A nanobody against a phage GrxC glutaredoxin

A loop tryptophan, just ahead of a glutamate-bearing helix, marks the site on this target, a GrxC glutaredoxin-family protein from an uncultured Caudovirales phage. Binding has not been measured; all structures and outcomes here are computed predictions.

Target: MKAVVWSKNQCPFCDQAKNLLKLKGIEYEERNVSTNWTKEQLMEAVPTARTVPQIFIDDKLIGGFQELKKYFEKV

Starting nanobody: EVQLQASGGGLVQAGGSLRLSCAASRSISNVRFSGWYRQAPGKQRELVASINSKGTLKYPDSVKGRFAISRDNAENTVYLQMNSLKPEDTAVYYCNTLAGRVPAFWGQGTQVTVSS

Computed backbone of the complex, before any changes:
């Protein structure tokens, strides 16, 4: 199981999402739009995104941090 | 696995031109985004040209009218034509392609140096 996290600098929900993935033992790639990535790339990958974080698990869009919490509440 | 190869950088006098190439090792399906970025020492990387799946082109004001991105699907190659180069354009230039929603590919950088 592998994740992708779209993030930015100074983003508490991004930090919480990464911490939750670490807690669950899920390896992830961070795509930070404040550094080596851009908002343009994020909008092409997730046209409906209005905020970060945006999380994919096994190439499926989960959504933001609230959706990630809900994802792990399911069996 | 797709690999991107960026080339065409070099040393050029101010006012000169260069054409960068970003060749993919295989045909890429469902390209959503291809772009050129640059990063000067001590600065954050910035987008300097992009083309999306609909053919929409975007350029920042710093290069608009001087740089042109194009794509040749038969050659699996994305180009950046850089005209009227300035010393401020000196940077390592990187190409990127986003295929589908998740797969993304980066080329290694090619150095562009513009002397006054």
């Amino acid at each position: 199981m592998k994740a992708v996290v779209w993030s930015k600098n100074q983003c508490p929900f991004c930090d919480q999402a990464k911490n939750l993935l670490k807690l669950k033992g899920i390896e992830y790639e961070e795509r930070n739009v404040s550094t080596n990535w851009t908002k343009e790339q994020l909008m092409e990958a997730v046209p409906t995104a209005r905020t970060v974080p945006q999380i994919f698990i096994d190439d499926k869009l989960i959504g933001g941090f609230q959706e990630l919490k809900k994802y792990f509440e399911k069996v | 696995e797709v690999q991107l190869q960026a080339s065409g950088g070099g040393l050029v006098q101010a006012g000169g031109s260069l054409r960068l190439s970003c060749a993919a090792s295989r045909s890429i399906s469902n390209v959503r985004f291809s772009g050129w970025y640059r990063q000067a020492p001590g600065k954050q990387r910035e987008l300097v040209a992009s083309i999306n799946s609909k053919g929409t082109l975007k350029y920042p004001d710093s290069v608009k009218g001087r740089f042109a991105i194009s794509r040749d699907n038969a050659e699996n190659t994305v180009y950046l034509q850089m005209n009227s180069l300035k010393p401020e354009d000196t940077a390592v230039y990187y190409c990127n392609t986003l295929a589908g929603r998740v797969p993304a590919f980066w080329g290694q950088g090619t150095q562009v140096t513009v002397s006054s």

Numbering runs sequentially along each chain, without an antibody scheme. Changes are always in the binder, and each step is compared with the baseline, the best design so far.

Step 1. Were the binder to take on Phe33→Tyr and Leu98→Arg, the predicted result would be a loss of binding. In the baseline, Phe33 (CDR1) rests against the target's Glu40, Gln41 and Glu44, and Leu98 (CDR3) against its Glu44 and Ala45. Arginine might seem suited to this acidic helix, but the variant has no reliable pose.

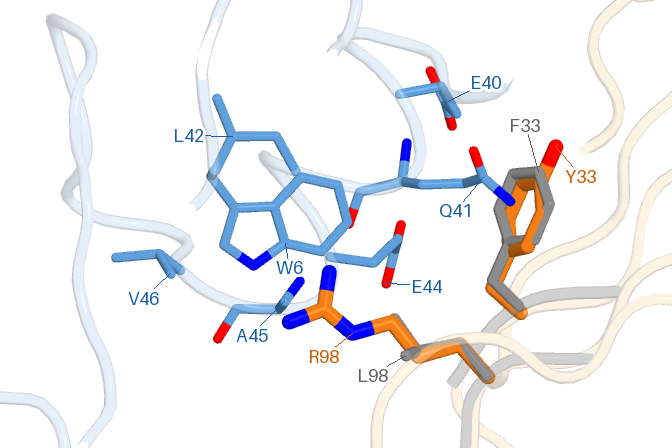
Leu98→Arg and Phe33→Tyr overlaid on the baseline pose near target Glu40, Gln41 and Glu44, with old side chains gray, new ones orange and target residues blue. Here and below, any dashes link polar atoms that lie close in one sampled model; the text goes by what most predictions agree on, which may be fewer bonds.

Step 2. The Lys58→Arg variant is expected to bind about as tightly as the baseline. Lys58 (CDR2) forms a salt bridge with the target's Glu40, whereas arginine keeps the charge but only grazes that residue. This bridge may therefore contribute little. Lysine stays.

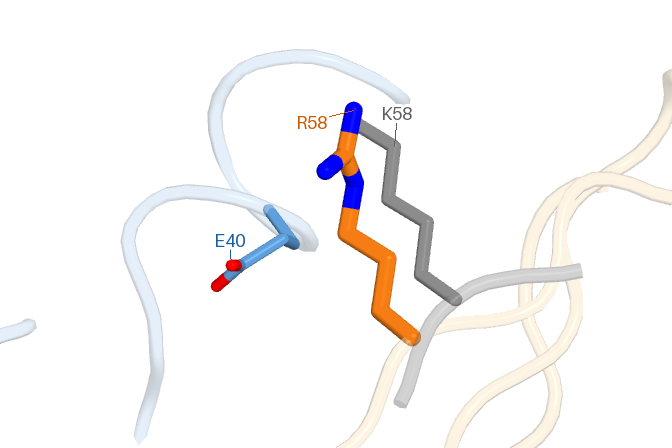
Lys58→Arg beside target Glu40.

Step 3. Combining Asn52→Tyr, Asn96→Val, Leu98→Thr and Arg101→Ile gives a predicted affinity loss. In CDR3, Asn96 hydrogen-bonds to the target's Gln41, while Arg101 bonds to the backbone of its Ala45 and lies against Phe56. Neither new side chain can form such bonds. Asn52 (CDR2) only brushes target Glu44. The variant cannot be placed confidently, and no one change can be blamed.

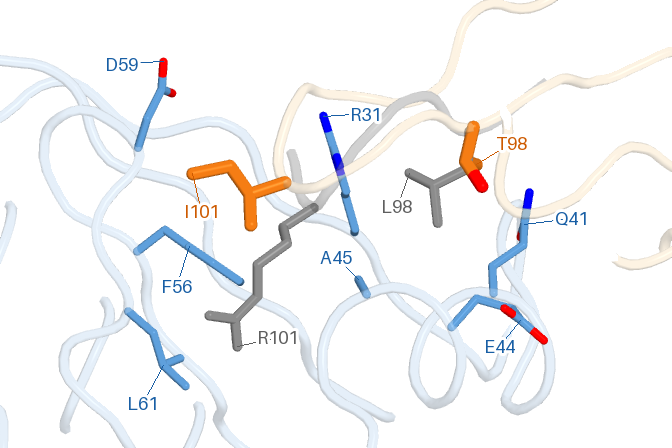
Leu98→Thr and Arg101→Ile overlaid on the baseline pose near target Glu44, Ala45 and Phe56.

Step 4. With Phe33→Tyr, Asn52→Asp, Arg101→Gly and Val102→Leu, the modelled result is weaker binding. Val102 (CDR3) sits against the target's Phe56 and Asp59 and makes a backbone hydrogen bond to its Arg31. Leucine may fit less well, or Asp52 may repel target Glu44, but the pose is too uncertain to tell.

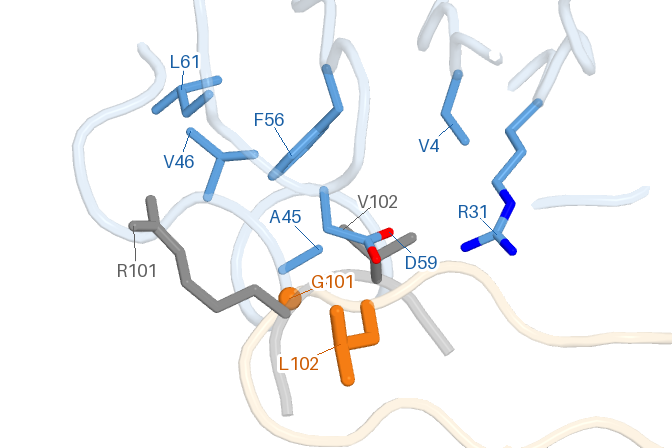
Val102→Leu and Arg101→Gly near target Arg31, Phe56 and Asp59.

Step 5. A variant carrying Phe33→Val, Ser50→Arg, Asn52→Asp and Arg101→Met is expected to bind less tightly. Valine shrinks the side chain covering the target helix, methionine gives up the bond to target Ala45, and arginine adds bulk at Ser50 (CDR2), which has no steady contact. No dependable pose emerges to separate these effects.

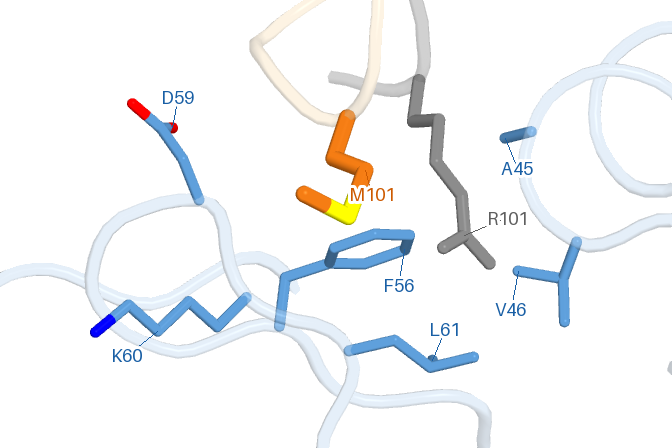
Arg101→Met near target Ala45, Phe56 and Asp59.

Step 6. For Leu98→Val with Arg101→Lys, predicted affinity falls. Both changes are conservative, yet the binder's placement becomes uncertain. The shorter side chains may fail to reproduce the contacts with the target's Glu44, Ala45 and Phe56.

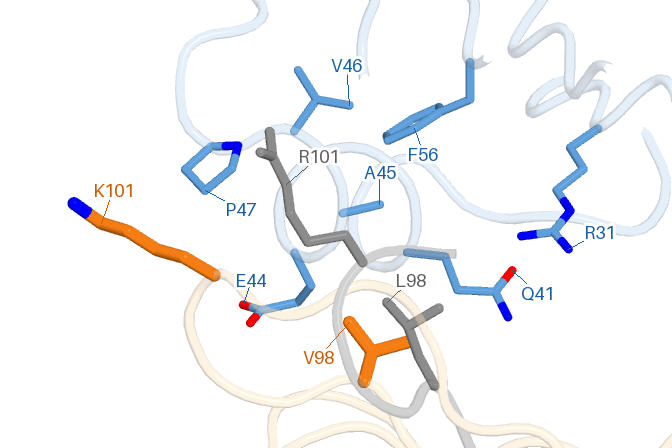
Leu98→Val and Arg101→Lys near target Glu44, Ala45 and Phe56.

Step 7. Were the binder to adopt Phe33→Trp and Leu98→Ile, predicted binding would weaken. Both positions meet the target's Glu44, so a larger ring and an earlier branch point could disturb the same patch. Without a trustworthy pose, this remains an inference.

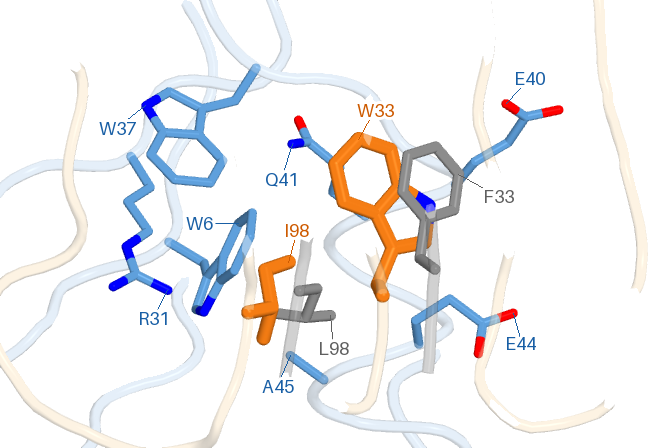
Leu98→Ile and Phe33→Trp near target Glu40, Gln41 and Glu44.

Step 8. Taken alone, Asn96→Gly is expected to bind less tightly than the baseline. It removes the amide that hydrogen-bonds to the target's Gln41, and the pose is no longer well defined. This isolated change suggests that the bond matters, although glycine may also loosen the base of CDR3.

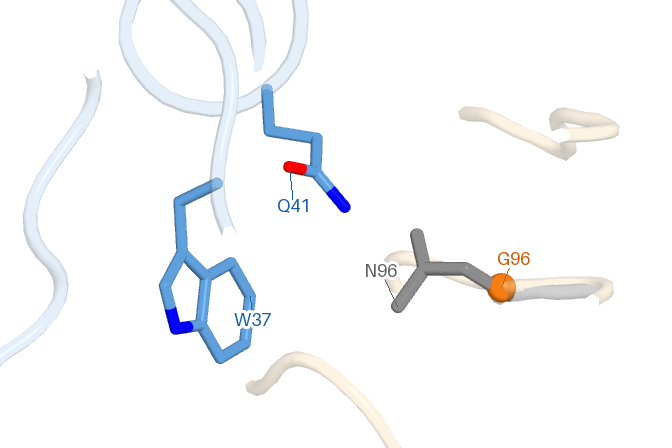
Asn96→Gly overlaid on the baseline pose near target Trp37 and Gln41.

Step 9. Together, Arg32→Phe, Asn52→Ile, Leu98→Ser and Ala104→Phe give a predicted affinity loss. Arg32 (CDR1) lies against the target's Glu44, and Ala104 (CDR3) against its Trp37. The variant removes a complementary charge, shortens position 98 and may crowd the tryptophan, but yields no reliable arrangement to inspect.

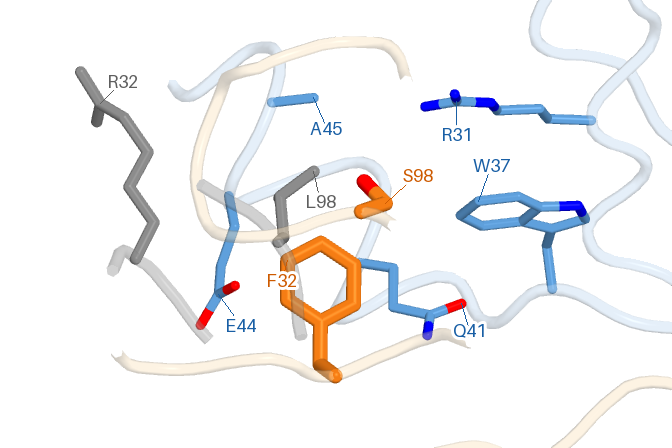
Leu98→Ser and Arg32→Phe near target Glu44 and Ala45.

Step 10. With Phe33→Tyr and Ala104→Ile, the computed result is poorer binding, with an unresolved pose. Alanine's methyl group may be all that fits against the target's Trp37, consistent with step 9. However, Tyr33 also appears in two earlier weaker variants and could be responsible.

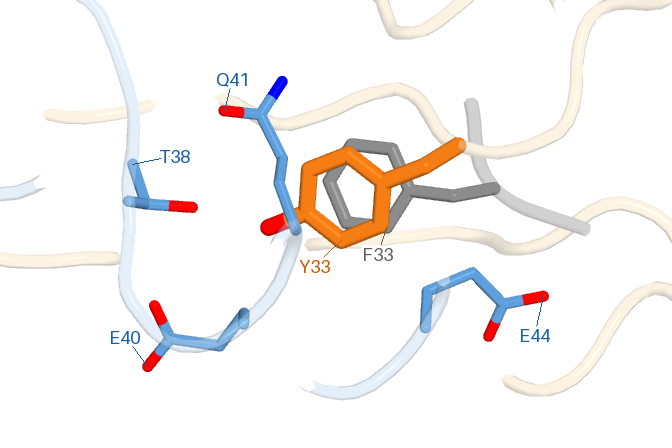
Phe33→Tyr near target Glu40, Gln41 and Glu44.

Step 11. The variant with Arg32→Asn, Phe33→Ile, Asn96→Arg and Arg101→Tyr is expected to bind less tightly. It alters four residues that touch the target helix and cannot be positioned with confidence. Losing the Asn96 bond to target Gln41 is one plausible cause, as in step 8.

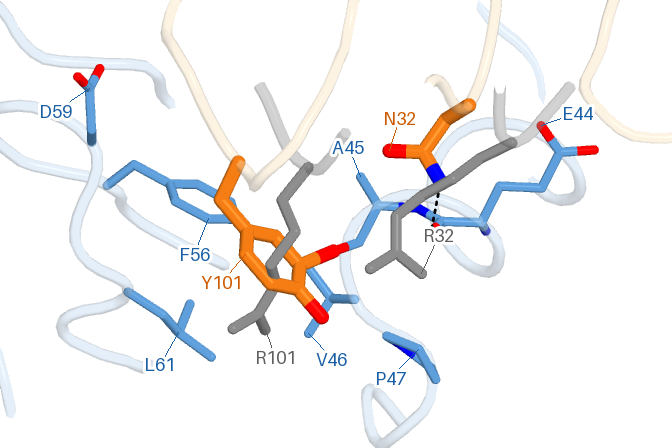
Arg101→Tyr and Arg32→Asn near target Glu44, Ala45 and Phe56.

Step 12. Combining Val31→Ile, Phe33→His, Arg101→Ala and Pro103→Gly gives a predicted affinity gain. Positions 31 (CDR1) and 103 (CDR3) make no steady contact before or after. His33 keeps only the contact with target Glu44, and Ala101 loses the Ala45 bond, merely brushing target Phe56 and Asp59. Elsewhere, Leu98 trades the target's Glu44 and Ala45 for Gln41, Val102 reaches target Val4, and framework Trp106 meets Gln41, while framework Tyr37 loses its hydrogen bond to Gln41. The binder appears to reseat, though no single change can be credited. All four enter the baseline.

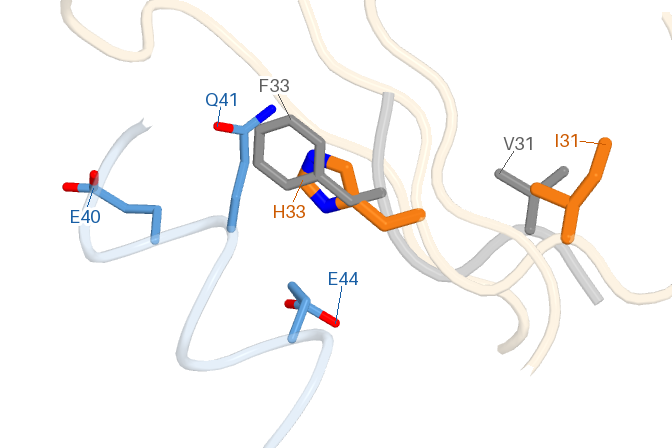
Phe33→His and Val31→Ile, with target Glu40, Gln41 and Glu44.

Step 13. Were the new baseline to take on Ala101→Leu, the predicted result would be improved binding. Leucine touches the target's Phe56 and Asp59 as lightly as alanine does, so local contacts do not explain the gain. However, the binder's His33, Tyr37 and Ser50 now all hydrogen-bond to target Glu40, suggesting a shift in pose that surrounds this carboxylate with donors. Leu101 is kept.

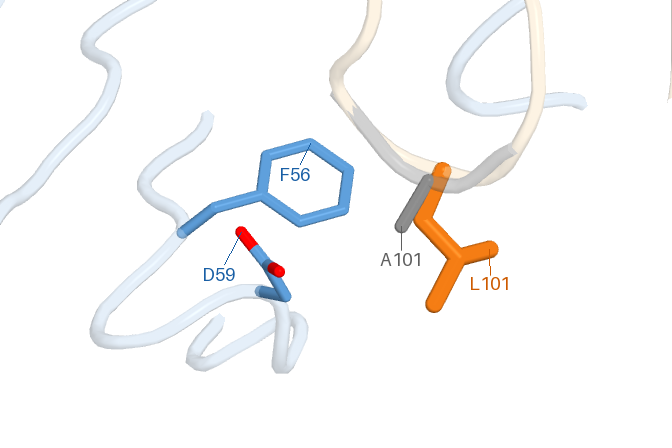
Ala101→Leu beside target Phe56 and Asp59.

Step 14. The variant with Thr56→Ile (CDR2) and Ala99→Val (CDR3) is expected to bind more tightly than the baseline. Neither position contacts the target steadily, before or after, so the contacts offer no explanation; an effect on loop shape is possible. Both changes are carried forward.

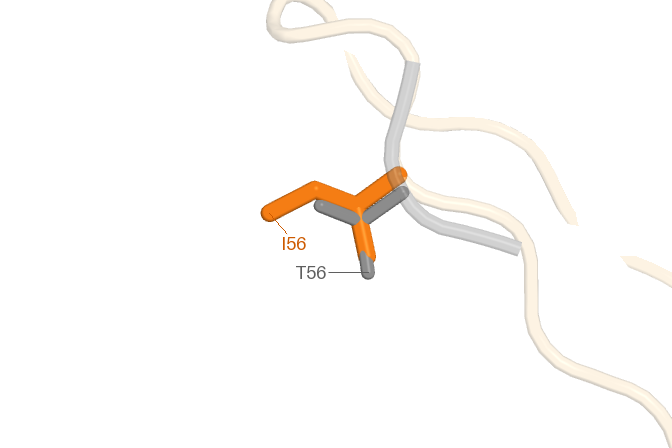
Thr56→Ile, with no target residue close enough to draw.

Step 15. For Leu98→Tyr, predicted affinity drops sharply. Leu98 now makes only glancing contact with the target's Trp37, Gln41 and Glu44, yet tyrosine leaves the binder without a credible pose. The space may suit leucine's particular shape, since smaller, isomeric and charged replacements also occur only in weaker variants, albeit alongside other changes.

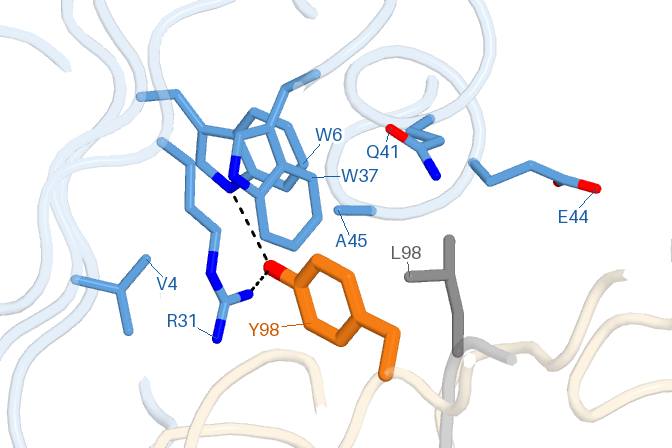
Leu98→Tyr near target Trp37, Gln41 and Glu44.

Step 16. With Ser50→Lys and Lys58→His, the modelled result is a large loss of binding. In the baseline, Ser50 hydrogen-bonds to the target's Glu40, and Lys58 now forms its salt bridge with Glu44. Lysine may be too long for position 50, while histidine is shorter than Lys58 and mostly uncharged. The pose is uncertain, and either change could be responsible.

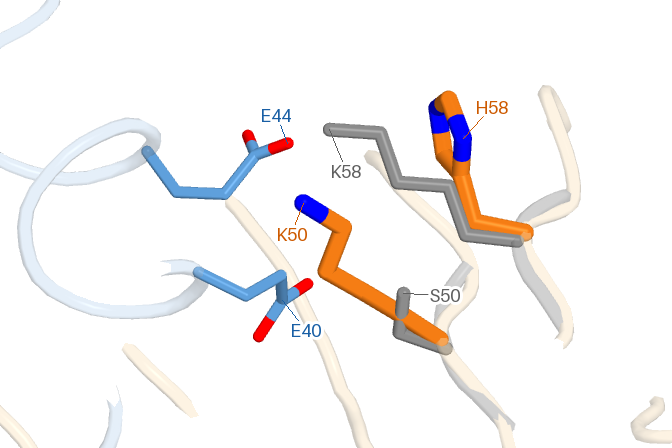
Lys58→His and Ser50→Lys overlaid on the baseline pose near target Glu40 and Glu44.

The best design is that of step 14, carrying Val31→Ile, Phe33→His, Thr56→Ile, Ala99→Val, Arg101→Leu and Pro103→Gly. It is predicted to bind far better than the start, with moderate confidence in its interface.

Final nanobody: EVQLQASGGGLVQAGGSLRLSCAASRSISNIRHSGWYRQAPGKQRELVASINSKGILKYPDSVKGRFAISRDNAENTVYLQMNSLKPEDTAVYYCNTLVGLVGAFWGQGTQVTVSS

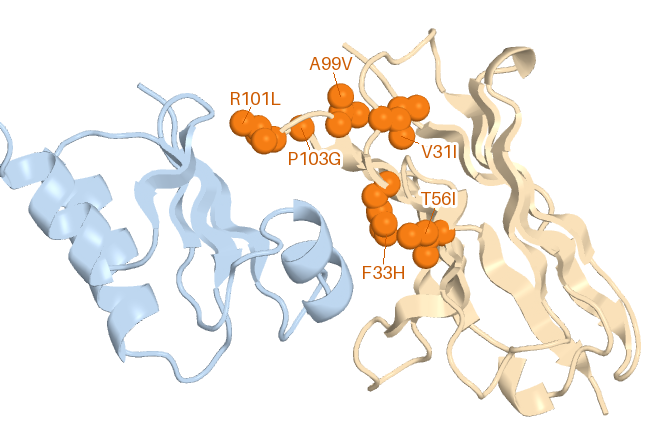
The final complex, with the target pale blue, the binder pale orange and side chains that differ from the start as orange spheres.

The predictions favor a binder that meets the target helix with well-placed polar groups. Target Glu40 takes neutral hydrogen-bond donors from the binder's His33, Tyr37 and Ser50, and Gln41 takes an amide from Asn96. Target Glu44 pairs with Lys58 and accepts a hydrogen bond to its backbone from Arg32. Nonpolar side chains carry the rest: Ala104 and Trp106 against target Trp37, and Val102 against its Val4 and Phe56, anchored by a backbone bond to its Arg31. Leucine is favored at binder position 98, and over alanine at 101.

The clearest changes to avoid are glycine at 96 and tyrosine at 98. Larger rings at 33, long cationic side chains at 50 and added bulk at 104 also accompany weaker predicted binding, though only in combination with other changes.